Side-chain swaps in a nanobody against a Polyangiaceae LigA domain protein

Target sequence: MTKPIPSARLIEFLDRVDDREFTKRFHSTPSAVLKEYGLSKTEGTAIADAEYFKGSSRAEQENALRKMFTQVGLDPDEHAALLKKLADNYDPAW

Starting nanobody (VHH): EVQLVESGGGLVQAGGSLRLSCVASGIDDNIDVIAWYRQPPGNERDWVATIRGDRTKYADSVKGRFTVSRDNAKNTLYLQMNSLEPEDTATYYCWDWTNQIWGQGTLVTVSS

This is the structural model for those sequences.
């Protein structure tokens, strides 16, 4: 199993989840923002899968985020504060 | 290789209706999360609607007038646009979140 290596600006991107203008720009121009941050196709897909997860309970959202972290090479336990921030700001259609 | 092709655009008078199609080709899978965007002339591309599974979400400017639907047998998404206004004039794009691809766009012009 090849361990993925996170892109240099991945954590910076994820940490902006509470920036309303940034998240609006991401959802309005997704390809441009993904390119701006240099995110890999794997990272973009994992982020989209987590954002549009069909289950809506808090537990299901956190599980989707933990899966996303693992897919992009972030240890969910080492990055628990970021994961909590994402879960607190999670919008599956946005 | 996955491709998205929009069609159904054209010239329509205000108050009229159009139905846009977005056909996915290149793989035999369901498009799980797909969205419609539009780019008015001289402006930025704006989000219009998203369908994820059987859930839909719409921008406030189109609620009640636009409806997304899908036909999984044809790998096609539809955007039914009713009560069109000149402000709806734009090139309409579909965006596949899973494969991160845009369609080529279809032009809708609403005349008053």

The target was an extradiol ring-cleavage dioxygenase LigAB LigA subunit domain-containing protein from Polyangiaceae. Its mostly helical site included Phe26, His27, Pro30 and Ser31 on one stretch and Lys41, Gly44, Thr45, Ala48, Asp49 and Tyr52 on another, with Phe53 and Trp94 in loops.

All structures and binding changes were computed by a model, not measured. Each candidate was compared with the parent, the best design so far. Numbering is sequential along each chain, not by antibody convention.

Candidate 1 carried R52F/T98Q, in CDR2 and CDR3. The starting nanobody could not be placed reliably on the target, so none of its residues had assignable contacts. The candidate ranked lower. It had no dependable pose either, leaving the loss unexplained.

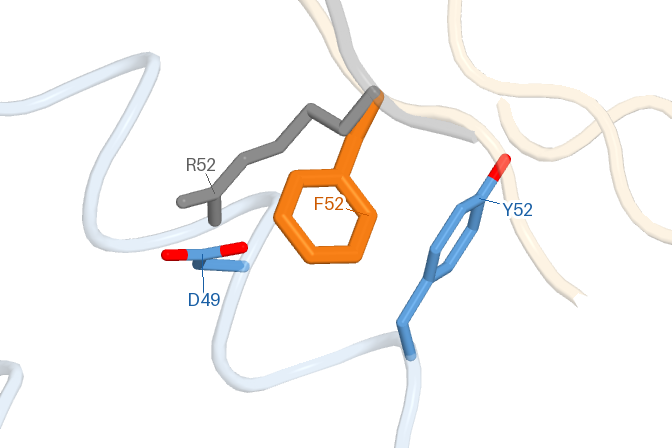
R52F near target Asp49 and Tyr52, with the old side chain overlaid in gray, the new one orange and target residues blue. Throughout, dashed lines are the polar contacts of just the one model drawn; the text follows the consensus of the predictions, so the two can differ.

Candidate 2, R52E/K57D, made two basic CDR2 residues acidic. By the model it was less likely to bind, and its placement was too uncertain to say why.

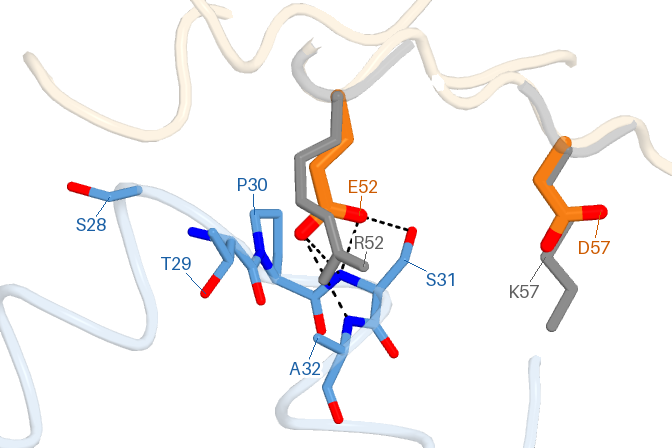
R52E/K57D with target residues Ser28 through Ala32.

Candidate 3 put adjacent aromatics into CDR2 with R52F/G53W. The pair was predicted to weaken binding, and no clear pose emerged.

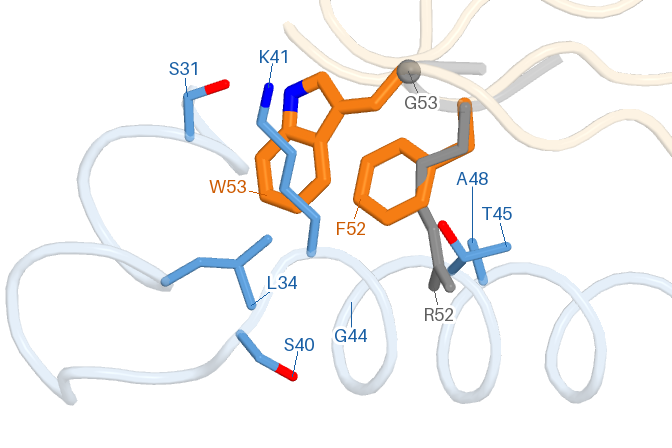
R52F/G53W with target Ser31, Leu34, Lys41 and Thr45.

In candidate 4, K57F/W97F removed a CDR2 charge and shrank a CDR3 ring. It ranked below the parent, with no trustworthy contacts to implicate either swap.

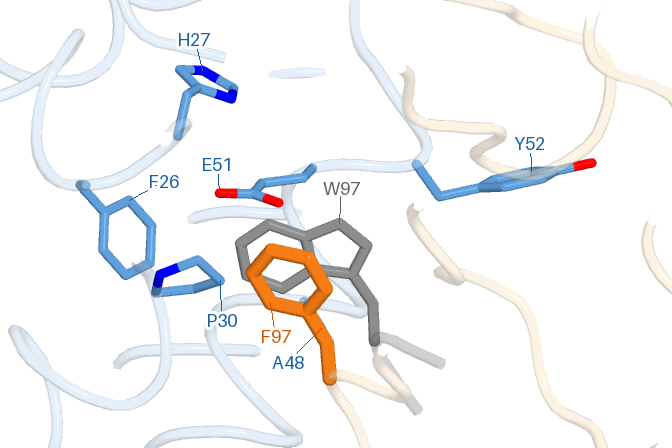
W97F with target Phe26, Pro30, Ala48 and Tyr52.

Candidate 5, T50A/R52E, trimmed one CDR2 side chain and reversed the charge of another. Predicted binding weakened, and the binding mode stayed unresolved.

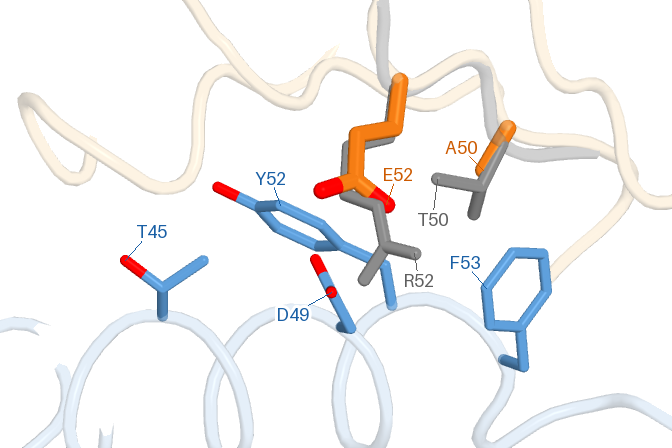
T50A/R52E with target Thr45, Asp49, Tyr52 and Phe53.

Candidate 6 combined a CDR2 aromatic with a CDR3 acid, K57F/Q100E. The model judged it less likely to bind and offered no firm geometry to interpret.

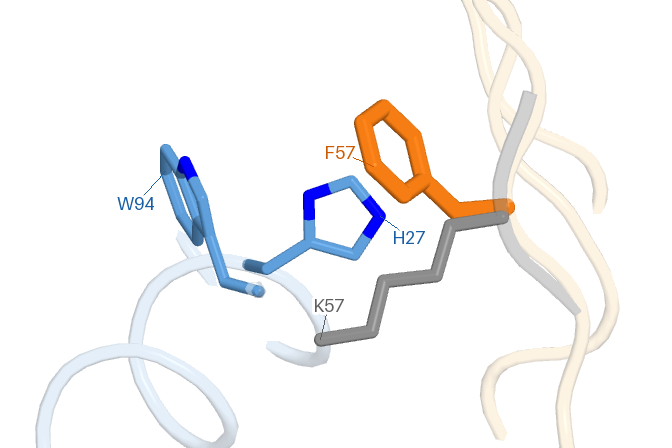
K57F with target His27 and Trp94.

Candidate 7, V33P/R52K, put proline in CDR1 and kept the positive charge at binder position 52. It ranked about level with the parent and was not kept. It did have a defined pose, however. Pro33 lay against target Ala48 and Tyr52, while Lys52 touched that tyrosine and formed a salt bridge with target Asp49. These contacts did not explain why it ranked no higher.

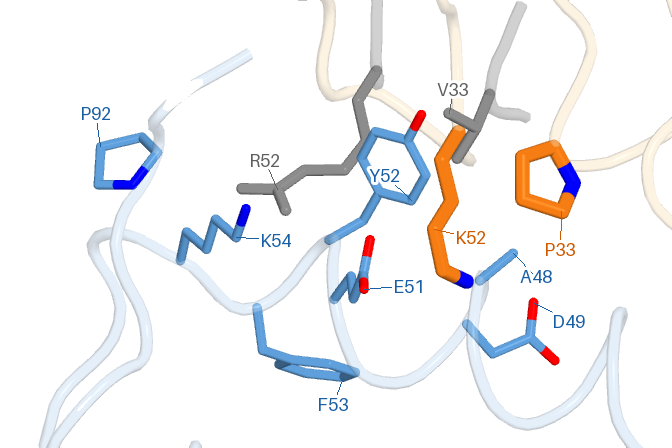
V33P/R52K with target Ala48, Asp49 and Tyr52.

Candidate 8, D32S/N99D, took an acid out of CDR1 and added one to CDR3. It ranked lower, with no reliable pose to suggest a cause.

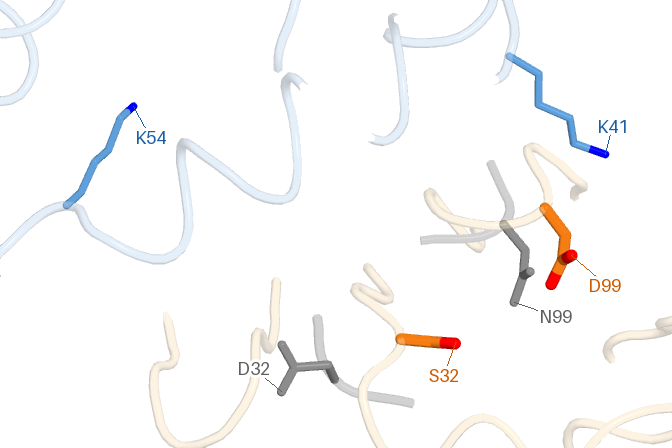
D32S/N99D with target Lys41 and Lys54.

Candidate 9, V33F/K57D, enlarged a CDR1 hydrophobe and reversed a CDR2 charge in the starting design. It was far more likely to bind, by the model, and became the parent. Phe33 packed against target Ala48 and Asp49, and Asp57 against target Tyr52. A broad ring could plausibly cover the helix surface left open by a small alanine. K57D had also appeared in the unsuccessful candidate 2, but with a different partner, so neither swap could take sole credit.

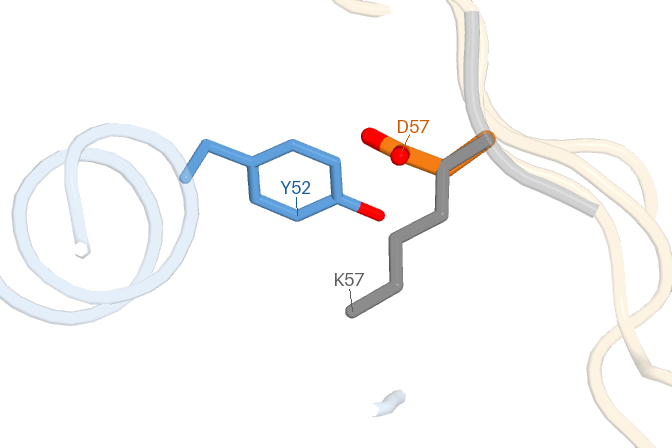
K57D with target Tyr52, the old binder overlaid on the new pose.

Candidate 10 was R55D/N99K. In the parent, Arg55 rested on target Tyr52 and hydrogen-bonded to its backbone, while the backbone of Asn99 bonded to target Lys41. Predicted binding was essentially unchanged, and the parent stayed. Asp55 lay against target Phe53, Lys99 only grazed Lys41, and binder Trp47 gained contact with target His27 and Tyr52. The new packing may have offset the lost hydrogen bonds.

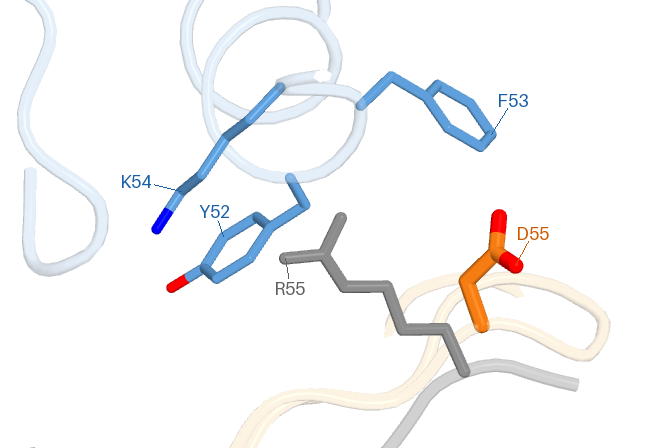
R55D with target Tyr52, Phe53 and Lys54.

Candidate 11 changed CDR3 with T98A/Q100R. Thr98 had only brushed target Thr45, whereas Gln100 lay along target Lys41 and hydrogen-bonded to its backbone. The modelled interface deteriorated sharply, and the pose became uncertain. An arginine beside that lysine might have been repelled, though the alanine could also have contributed.

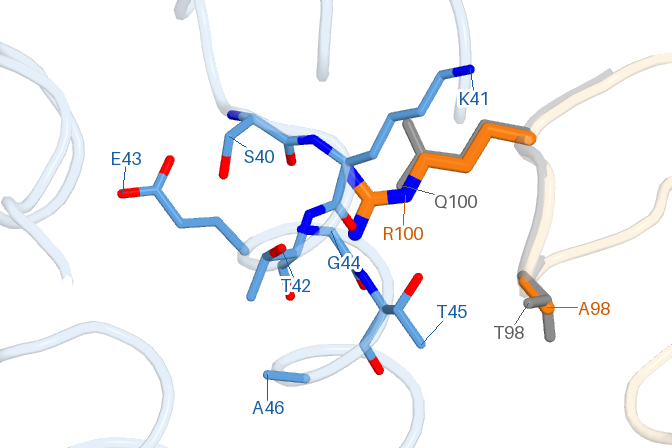
T98A/Q100R laid onto the parent's pose, with target Ser40 through Ala46.

Candidate 12 carried T50V/T98N. Thr50 had sat against target Tyr52, and Thr98 had just reached target Thr45. The modelled interface improved greatly, making this the new parent. Val50 packed against both target Tyr52 and Phe53, and Asn98 hydrogen-bonded to Thr45. Binder Phe33 now met both aromatics too, and Trp47 reached Tyr52, while Arg55 lost its hold on that tyrosine and Asn99 its bond to target Lys41. Exchanging a hydroxyl for a methyl probably suited the aromatic patch, and the amide may have been better placed to reach Thr45, but the two effects were not separated.

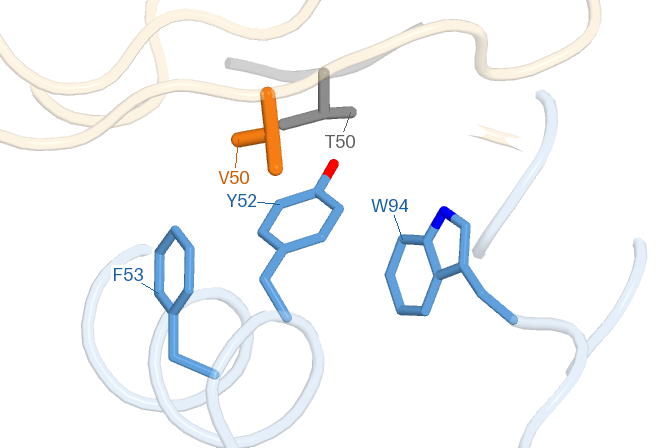
T50V with target Tyr52, Phe53 and Trp94.

Candidate 13 was F33H/R52K. The parent's Phe33 touched target Thr45, Ala48, Asp49, Tyr52 and Phe53, and its Arg52 formed a salt bridge with Asp49 while leaning on Phe53. The swaps were predicted to weaken binding severely, and no convincing pose remained. Lysine had managed that salt bridge in candidate 7, so I would suspect the smaller, more polar histidine, without clearing the lysine.

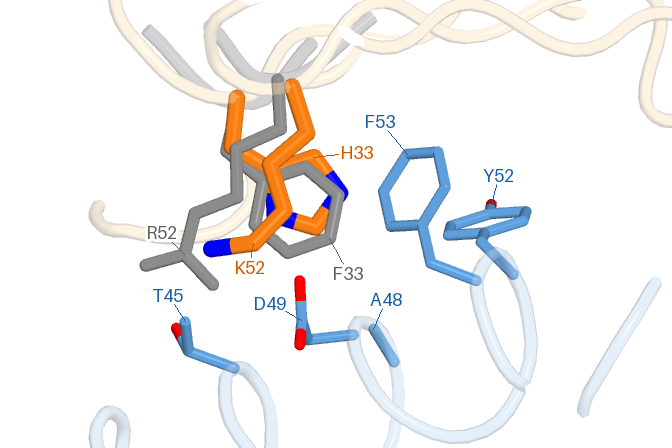
F33H/R52K laid onto the parent's pose, with target Thr45, Ala48, Asp49, Tyr52 and Phe53.

Candidate 14, V50T/R52Y, restored threonine where valine had met the target's Tyr52 and Phe53, and replaced the arginine paired with target Asp49. It ranked far lower and could not be placed with confidence. The likely costs were a hydroxyl returned to the aromatic patch and a neutral tyrosine unable to form the salt bridge.

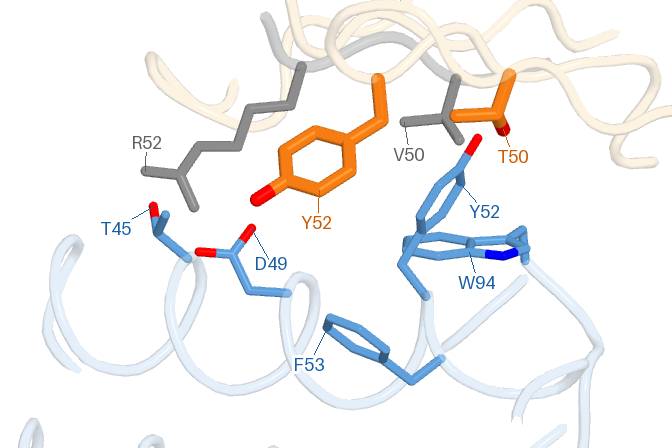
V50T/R52Y with target Asp49, Tyr52, Phe53 and Trp94.

Candidate 15, F33Q/V50I, altered two residues that had both packed against target Tyr52 and Phe53. The model found it much less likely to bind. In a shifted pose, Gln33 hydrogen-bonded to the backbone of target Ala48 and touched Tyr52, but Ile50 made no consistent contact. Binder Arg52 left target Asp49 and Phe53 and ended up near the like charge of target Lys54. New packing of binder Asp32 on target Tyr52, and binder Trp97 on target His27, did not compensate. Losing the ring, adding bulk at position 50, or both probably disturbed the fit.

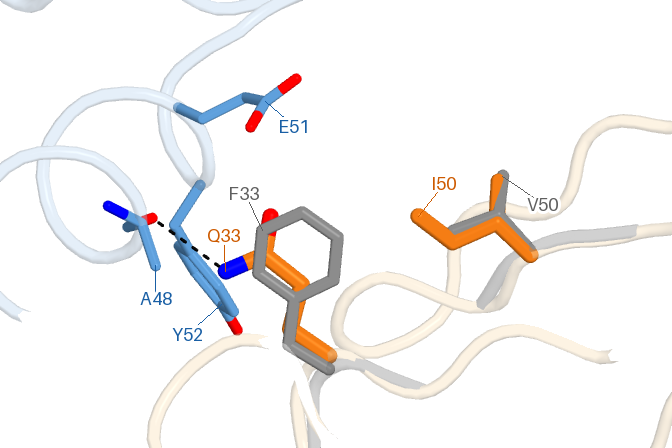
F33Q/V50I with target Ala48, Glu51 and Tyr52, the old binder overlaid on the new pose.

Candidate 16, R52Y/Q100D, replaced the arginine that engaged target Asp49 and Phe53 and the glutamine resting on target Lys41. Predicted binding fell steeply, leaving no reliable pose. An acid near a lysine might have looked attractive, but any benefit was perhaps outweighed by losing the arginine's salt bridge or the glutamine's reach.

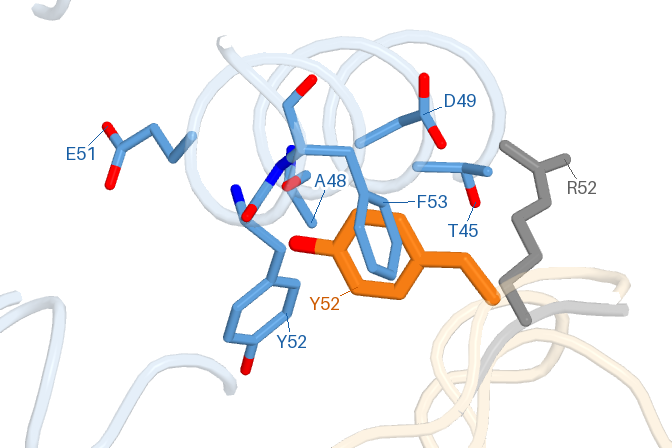
R52Y laid onto the parent's pose, with target Asp49, Tyr52 and Phe53.

The best design overall was candidate 12, carrying V33F/T50V/K57D/T98N. It ranked far higher than the start, although its predicted interface was only moderately confident.

Final sequence: EVQLVESGGGLVQAGGSLRLSCVASGIDDNIDFIAWYRQPPGNERDWVAVIRGDRTDYADSVKGRFTVSRDNAKNTLYLQMNSLEPEDTATYYCWDWNNQIWGQGTLVTVSS

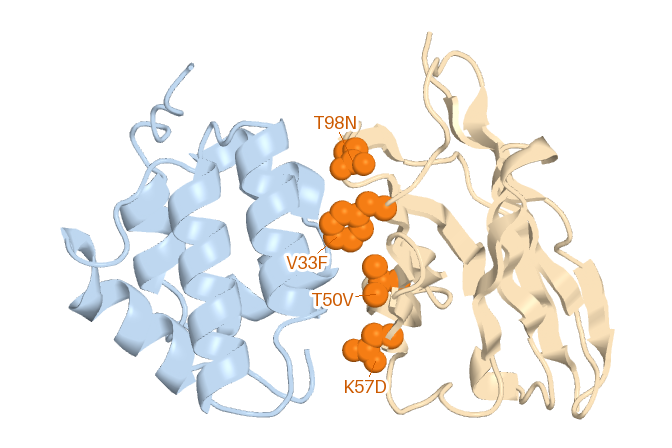
The final complex, with the target pale blue, the binder pale orange and side chains that differ from the start as orange spheres.

The predictions favored nonpolar cover for the target's Ala48, Tyr52 and Phe53, from a phenyl ring at binder position 33 and a compact valine at 50. Beside these they favored arginine at binder position 52, paired with target Asp49. Binder Arg55 also bridged to that acid, though its replacement had been tolerated in an earlier parent, and Asp57 had no clear contact in the final model. In CDR3, neutral amides suited the site, with Asn98 bonding to target Thr45 and Gln100 lying on target Lys41.

Aromatics inherited from the starting nanobody carried the rest. Trp97 packed among target Phe26, Pro30, Gly44, Ala48 and Tyr52, hydrogen-bonding to that tyrosine and, through its backbone, to Thr45. Binder Tyr37, Trp95 and Trp102 gathered around target Pro30, and binder Trp47 met target Tyr52 and Trp94.

The predictions argued for keeping those rings and avoiding polar residues at binder position 33, departures from valine at 50, aromatics or acids at 52, and either charge at 100. Since every candidate changed two residues, each of these preferences remained an inference from paired swaps.